The target is a GIY-YIG domain-containing protein from Rhodococcus, or possibly one domain of it: MPHSQFPPFELHFGSDIDHYDEFYPPDPGFGYLYVIEFDTGWIKVGKTTNWLRRRSDNLAKYRKLGWAVTRAPWKSCLLSNKSPDDRTPSDLGALEQRLLREARRTSDQREFNPSVRGIGRDPSKPAATELFSGCSFDYLTAYADVLARTDAFR

The starting design is a 65-residue minibinder: MSLSSRRSLKKMAFNRLKEDFEEQWKDVKKYAKENPEDPEAREAFEKAERFFKRIMKLQKAVESE

Co-folded model of the target and the binder:
């Protein structure tokens, strides 16, 4: 009596699955919200359909700038990444937009991709919508968790 | 962080999410009422209603802990 085709809902039903990516290959129809706090006080917010690669890539990218994480990067429960058409944000994309909006609301400032221009040095470009300072990691992950759980597998 | 502090942060997050949704809910209801034969209006209303029900259900579970 599973109600899902892939991945099996039995593995997800009524539990927090931290190790889904260890058992199943990435599937573009599903993904996670994530939040990463760096020891510089910057917080990165995003989404991914491949958590292990995205985590590794982000950690490597920002380590080149001398940034280390303060805590284990946070990811949500598994979420749908389906979209009704190519002009509509996917379910995961819409959730990311809500999380980004809350991060912006609680932030002091935003930063455009620091690997290209350094932190806050290019005023001709809008601040990066993915990096925020002045936010609370604990609050943003609580917000993201509540947001994700209310929408998980609608 | 303590479980009590985490629960308090989740309560703040629920209240914020509800505020955000209530503004959106008003607009969705008005649009659906004004466009009763528009399938996009109906779909948007049904999605918003499901989302609101999930918020309320999850909030009850957290408050019961």
């Amino acid at each position: 009596m599973p109600h899902s085709q892939f991945p099996p809902f039995e593995l997800h039903f009524g539990s927090d699955i931290d190790h889904y990516d260890e058992f199943y290959p990435p599937d573009p129809g599903f993904g996670y919200l994530y939040v990463i706090e760096f020891d510089t006080g910057w917080i990165k917010v995003g989404k991914t359909t491949n958590w292990l690669r995205r985590r590794s890539d982000n950690l490597a990218k920002y380590r080149k700038l001398g940034w280390a994480v303060t805590r284990a990067p946070w990811k949500s429960c598994l979420l749908s990444n389906k979209s009704p058409d190519d002009r509509t944000p996917s379910d995961l994309g819409a959730l990311e937009q809500r999380l980004l909006r809350e991060a912006r609301r609680t932030s002091d400032q935003r930063e455009f991709n620091p690997s290209v221009r350094g932190i806050g040095r290019d005023p001709s470009k809008p601040a990066a919508t993915e990096l925020f300072s002045g936010c609370s990691f604990d609050y943003l992950t609580a917000y993201a968790d509540v947001l994700a759980r209310t929408d998980a597998f609608r | 962080m303590s479980l009590s502090s985490r629960r308090s942060l989740k309560k703040m997050a629920f209240n914020r999410l509800k505020e955000d949704f209530e503004e959106q809910w008003k607009d969705v209801k008005k649009y659906a009422k004004e466009n009763p034969e528009d399938p996009e209006a109906r779909e948007a209303f049904e999605k918003a209603e499901r989302f609101f029900k999930r918020i309320m259900k999850l909030q009850k579970a957290v408050e019961s802990e």

The site is mainly helical. On the target, Tyr139, Ala142, Tyr143, Val146, Leu147 and Thr150 form a largely nonpolar surface, bordered by charged residues such as Arg98, Arg101, Asp138 and Arg154. The binder lays two helices against it. Every structure and every effect on binding described here is a computed prediction, not a measurement. Each trial makes replacements in the parent, the best binder design up to that point.

## Trial 1: position 9

Arginine in place of Leu9 is predicted to weaken binding greatly. In the parent, this first-helix leucine rests against the target's Asp138 and Tyr139; the variant cannot be docked reliably. A nearby aspartate might seem to invite arginine, but nonpolar packing against the tyrosine probably matters more.

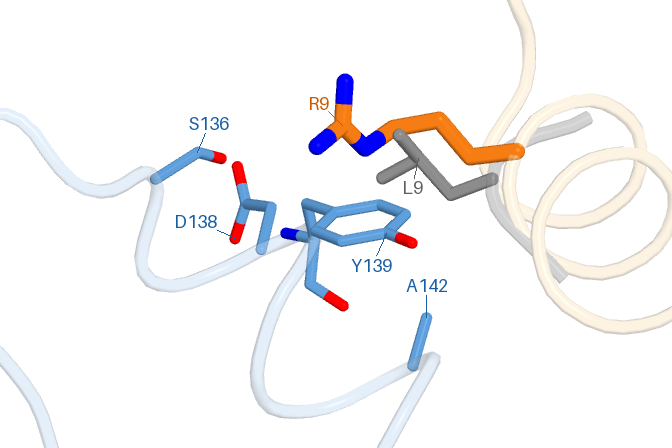
Arginine (orange) in place of Leu9 (gray), laid onto the parent's pose near target residues (blue) Asp138, Tyr139 and Ala142. Here and below, any dashes link polar atoms that lie close in one sampled model; the text goes by what most predictions agree on, which may be fewer bonds.

## Trial 2: positions 6, 13 and 14

With valine in place of Arg6, phenylalanine in place of Ala13 and asparagine in place of Phe14, computed binding goes down sharply. The parent's Arg6 hydrogen-bonds to the target's Thr141 and the backbone of Asp138. Its Ala13 sits against target Tyr143 and Val146, and its Phe14 also meets Val146. No dependable arrangement emerges for the variant. Crowding at position 13 is plausible, though the three effects cannot be separated.

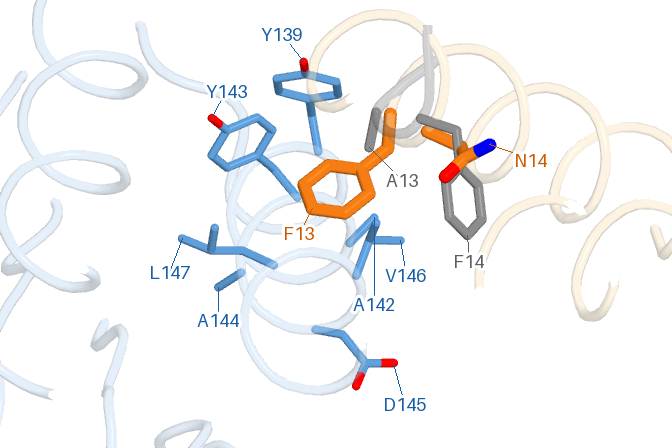
Phenylalanine in place of Ala13 and asparagine in place of Phe14, laid onto the parent's pose near target Tyr143 and Val146.

## Trial 3: position 54

Alanine in place of Arg54 gives a better predicted binder. The second-helix arginine forms a salt bridge with the target's Asp151 and a hydrogen bond to the Thr150 backbone, but lies close to the similarly charged Arg154. Alanine keeps only a packing contact with Arg154, while the binder's Phe51 gains contact with Asp151 and Arg154. Relief from repulsion and crowding may outweigh the lost polar bonds. This variant becomes the parent.

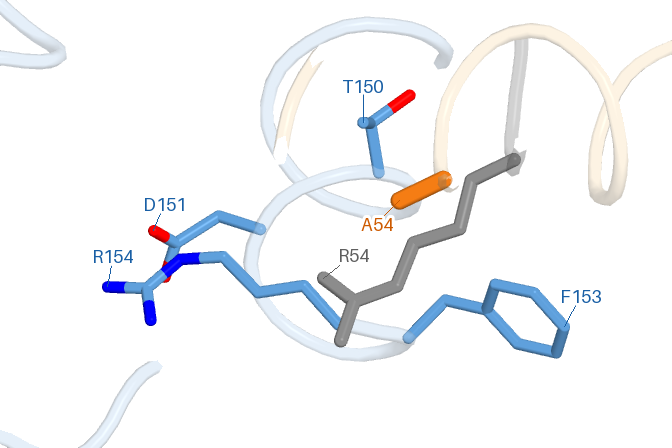
Alanine in place of Arg54, with target Thr150, Asp151 and Arg154.

## Trial 4: position 6

A variant with phenylalanine in place of Arg6 underperforms in silico. The arginine's hydrogen bonds and its packing on target Ala142 disappear, and the ring finds no lasting contact. Farther along the helix, the binder's Asp20 loses its salt bridge to target Arg98 and approaches the negative Glu102, though it gains a hydrogen bond to Tyr143. Either site could contribute to the decline. The parent stays.

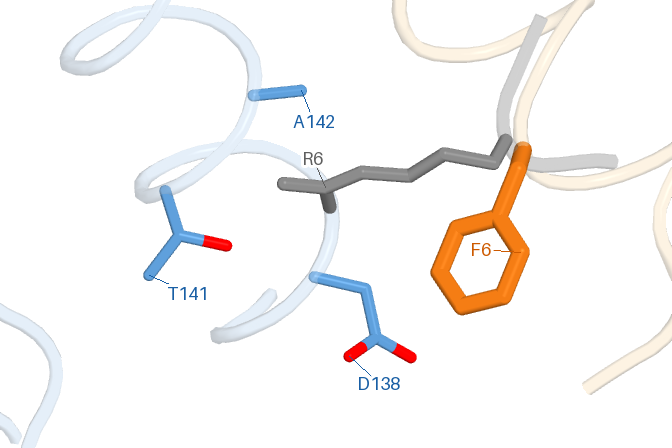
Phenylalanine in place of Arg6, with target Asp138, Thr141 and Ala142.

## Trial 5: positions 10, 16 and 57

Phenylalanine in place of Lys10, glutamine in place of Arg16 and tryptophan in place of Lys57 together make a much poorer predicted binder. In the parent, Lys10 pairs with the target's Asp145, Arg16 pairs with Glu102 and lies against Tyr143, and Lys57 touches Phe153. The variant's placement is uncertain. Losing the salt bridges may be costly, but no single replacement can be blamed.

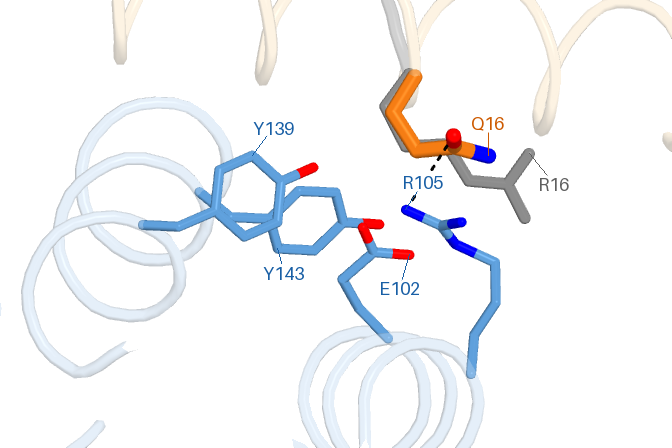
Glutamine in place of Arg16, with target Glu102, Arg105 and Tyr143.

## Trial 6: positions 13, 47 and 54

Computed binding falls steeply with threonine in place of Ala13, aspartate in place of Lys47 and threonine in place of Ala54. Both alanines touch the target in the parent, whereas Lys47 has no regular partner. The variant yields no trustworthy complex. Threonine is bulkier than alanine and less suited to helices, so either threonine could be responsible, as could the charge reversal.

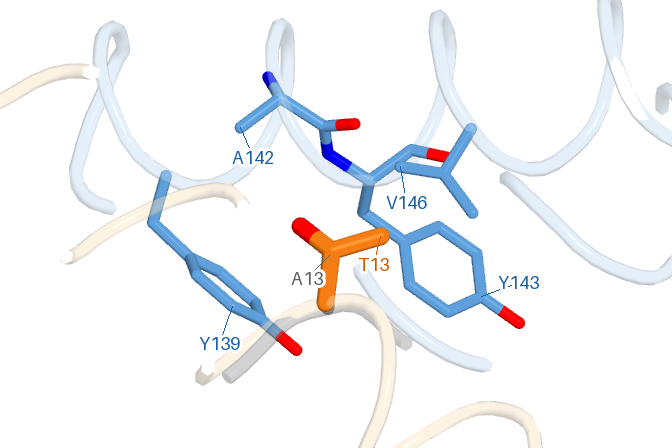
Threonine in place of Ala13, laid onto the parent's pose near target Tyr143 and Val146.

## Trial 7: position 6

Glutamine in place of Arg6 leaves computed binding essentially unchanged. Like phenylalanine, it makes no persistent target contact, so the arginine's hydrogen bonds appear dispensable. This time the binder's Asp20 gains the hydrogen bond to target Tyr143 while keeping its salt bridges, which may explain the difference from trial 4. The parent is retained.

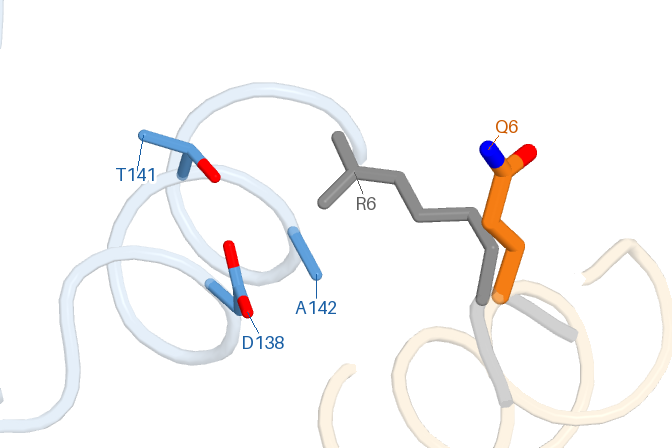
Glutamine in place of Arg6, with target Asp138, Thr141 and Ala142.

## Trial 8: position 43

With glutamine in place of Glu43, the design performs about as well as the parent in silico. Neither side chain engages the target consistently from this second-helix position, so the charge probably matters little. The replacement is not kept.

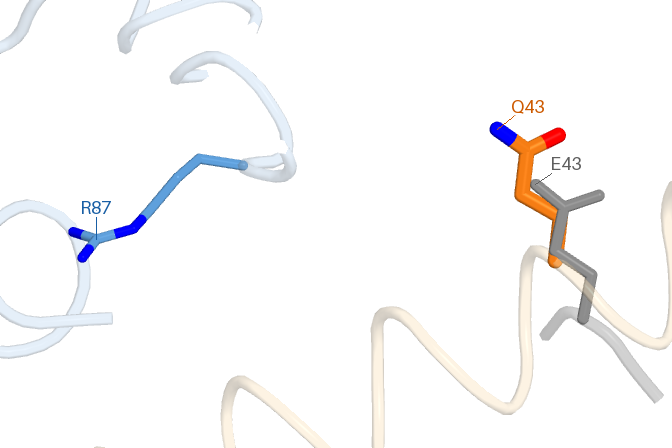
Glutamine in place of Glu43, with target Arg87.

## Trial 9: positions 6, 14 and 57

Glutamate in place of Arg6, tryptophan in place of Phe14 and leucine in place of Lys57 are predicted to weaken binding severely. The variant has no well-defined position on the target. Glutamate might be repelled by the target's Asp138, tryptophan might crowd Val146, and leucine alters the contact with Phe153; the trial cannot distinguish these explanations.

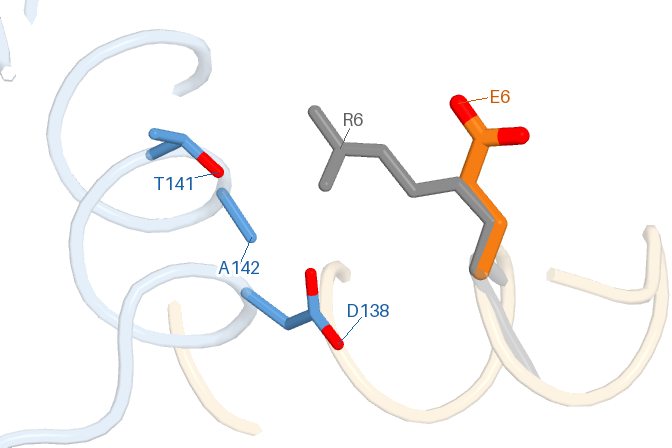
Glutamate in place of Arg6, with target Asp138, Thr141 and Ala142.

## Trial 10: position 13

Lysine in place of Ala13 underperforms by a wide margin in silico. Alanine's methyl group fits against the target's Tyr143 and Val146, whereas the lysine variant finds no convincing fit. This nonpolar spot probably offers neither room for a long side chain nor a partner for its charge.

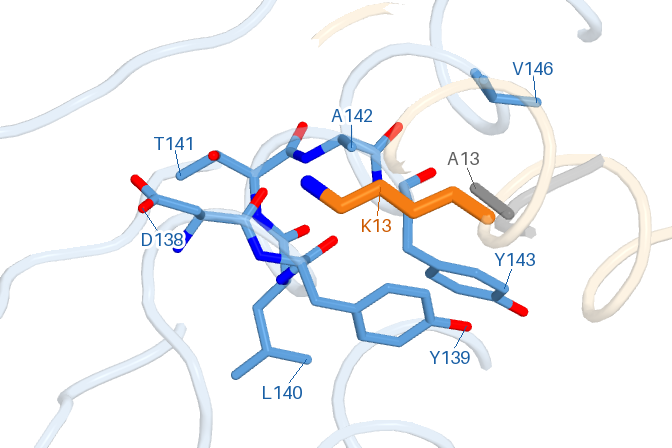
Lysine in place of Ala13, laid onto the parent's pose near target Tyr139, Ala142, Tyr143 and Val146.

## Trial 11: position 58

Histidine in place of Leu58 is predicted to strengthen binding greatly. The leucine, late in the second helix, lies against the target's Arg149 and Thr150. Histidine keeps these contacts, reaches Val146 and Phe153, and hydrogen-bonds to Thr150, including its backbone. The binder's Ala54 and Ala61 also come against Phe153, while its Phe51 leaves Asp151. A flat ring that both packs and hydrogen-bonds seems well matched to this partly polar patch. The variant becomes the parent.

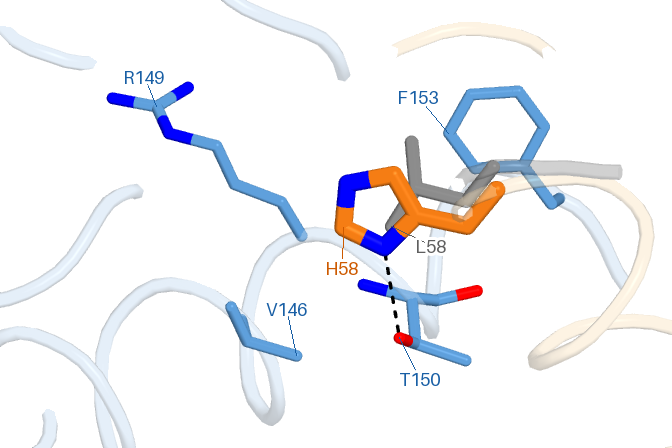
Histidine in place of Leu58, with target Val146, Arg149, Thr150 and Phe153.

## Trial 12: position 50

Aspartate in place of Arg50 has no appreciable effect on computed binding. The arginine only grazes the target's Arg154, and aspartate makes no sustained contact. The position seems too peripheral for charge reversal to matter, and the parent stands.

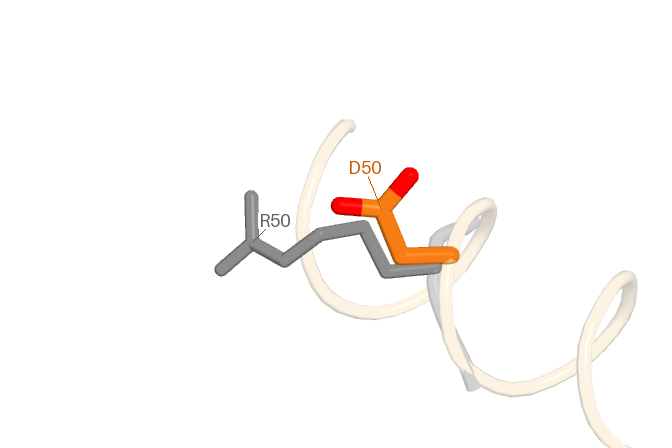
Aspartate in place of Arg50, with no target residue near enough to draw.

## Trial 13: position 24

Computed binding holds level with glutamate in place of Gln24. Hydrogen bonds to the target's Arg98 and Arg101 become salt bridges, but the binder's Asp20 loses its own bridges to those arginines and nears target Glu102. The acidic side chains apparently compete for the same partners. Gln24 stays.

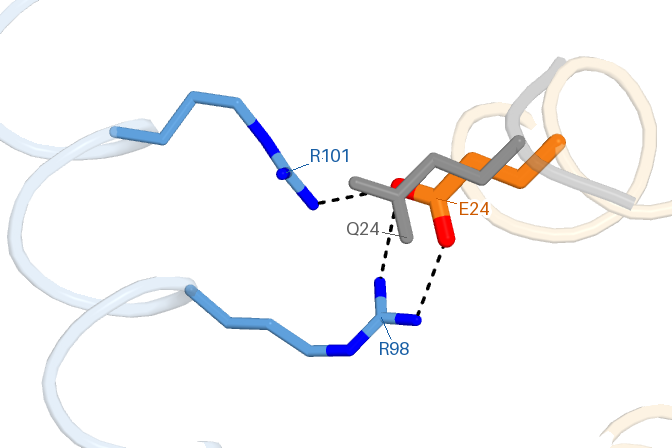
Glutamate in place of Gln24, with target Arg98 and Arg101.

## Trial 14: positions 24, 51 and 60

Glutamate in place of Gln24, methionine in place of Phe51 and arginine in place of Lys60 give a predicted binder comparable to the parent. Glu24 again pairs with the target's Arg98 and Arg101, and the binder's Asp20 loses Arg98. Methionine preserves the ring's contacts with target Thr150 and Arg154 but not Leu95, while position 60 remains disengaged. None is carried forward.

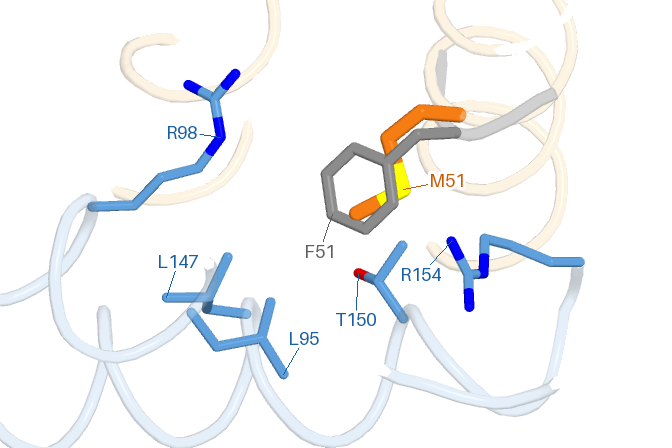
Methionine in place of Phe51, with target Leu95, Thr150 and Arg154.

## Trial 15: positions 6, 14 and 50

The combination of phenylalanine in place of Arg6, valine in place of Phe14 and aspartate in place of Arg50 outperforms the parent in silico. Phe6 gives up the arginine's hydrogen bonds and only brushes target Ala142 and Asp145. Val14 maintains contact with Val146, and Asp50 skims Arg154.

Elsewhere, the binder engages a target loop: its Phe21 and Phe51 meet Pro89, and its Lys47 hydrogen-bonds to Thr88. Meanwhile its Lys10 loses the salt bridge to target Asp145 and its packing on Val146, and its Phe51 leaves Arg154. The smaller valine may let the binder settle differently, but it is never tested alone. Since Asp50 alone is neutral and Phe6 is unfavorable in an earlier parent, credit belongs to the set. All three enter the new parent.

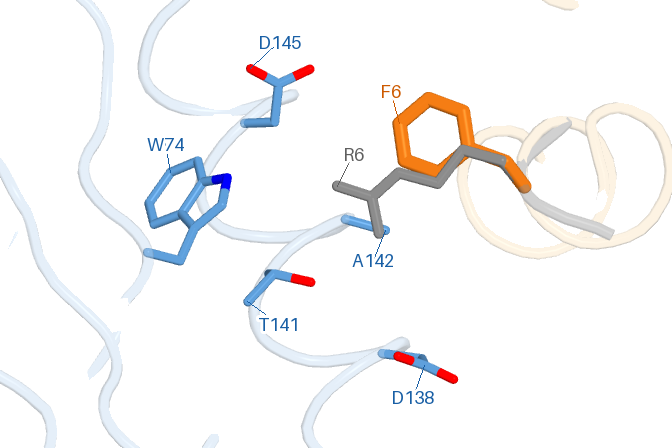
Phenylalanine in place of Arg6, with target Asp138, Thr141, Ala142 and Asp145.

## Trial 16: position 13

With leucine in place of Ala13, computed binding goes down. Leucine retains the target's Tyr143 but trades Val146 for Tyr139 and Ala142. The binder's Met1 and Leu9 lose contact with target Asp138, and its Arg16 with Tyr143. Even nonpolar bulk seems to displace the helix, consistent with every other enlargement tried here. Ala13 is kept.

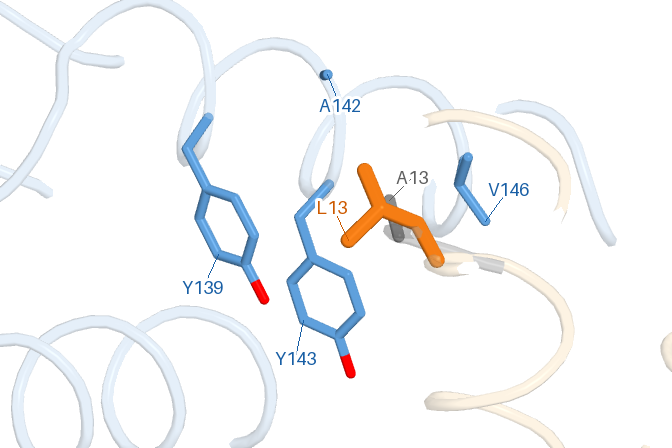
Leucine in place of Ala13, with target Tyr139, Ala142, Tyr143 and Val146.

## Trial 17: positions 10, 20 and 51

Arginine in place of Lys10, tyrosine in place of Asp20 and proline in place of Phe51 produce a far poorer predicted binder. The parent's Lys10 makes only glancing contacts, but its Asp20 pairs with target Arg98 and Arg101, and its Phe51 lies against Pro89, Ser90 and Thr150. The variant settles into no credible complex. Lost salt bridges and a helix disrupted by proline are both plausible causes.

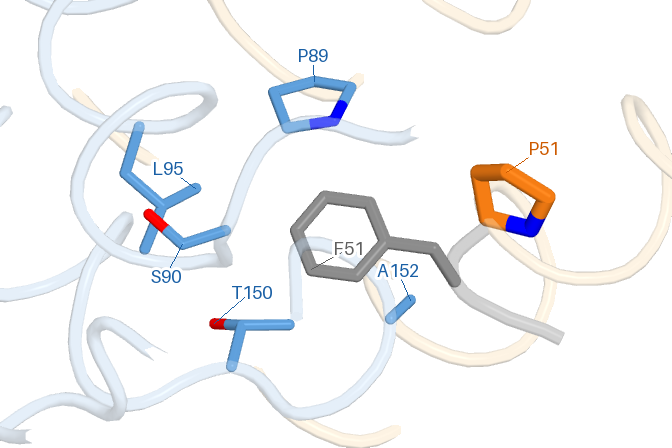
Proline in place of Phe51, with target Pro89, Ser90 and Thr150.

## The resulting design

The best design is the parent established in trial 15: MSLSSFRSLKKMAVNRLKEDFEEQWKDVKKYAKENPEDPEAREAFEKAEDFFKAIMKHQKAVESE

It differs from the start by Phe6, Val14, Asp50, Ala54 and His58. It far outperforms the starting design in silico, and its interface is predicted with confidence.

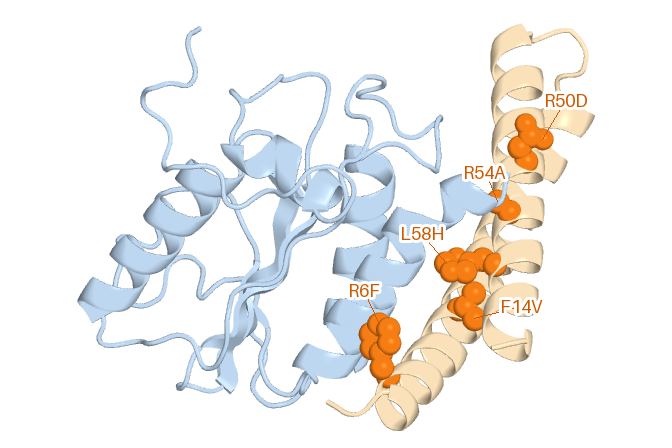
The final complex, with the target pale blue, the binder pale orange and side chains that differ from the start as orange spheres.

## What the target wants

On the binder's first helix, the predictions favor close nonpolar packing: leucine at position 9 against target Tyr139, and a residue as small as alanine at 13 against Tyr143 and Val146. The binder's Val14 and Leu17 extend this surface. Alongside it, the binder's Arg16 pairs with target Glu102, and its Asp20 and Gln24 serve the arginine patch at Arg98 and Arg101, where a second acid brings no predicted gain.

On the second helix, they favor histidine at 58, packing and hydrogen-bonding around target Thr150, and alanine over arginine at 54, beside target Phe153 and Arg154. The binder's Phe21, Lys47 and Phe51 add contacts with the target loop at Thr88 and Pro89, though their separate value is untested. The predictions argue most clearly against positive charge at binder positions 9 and 13 and against added bulk at 13.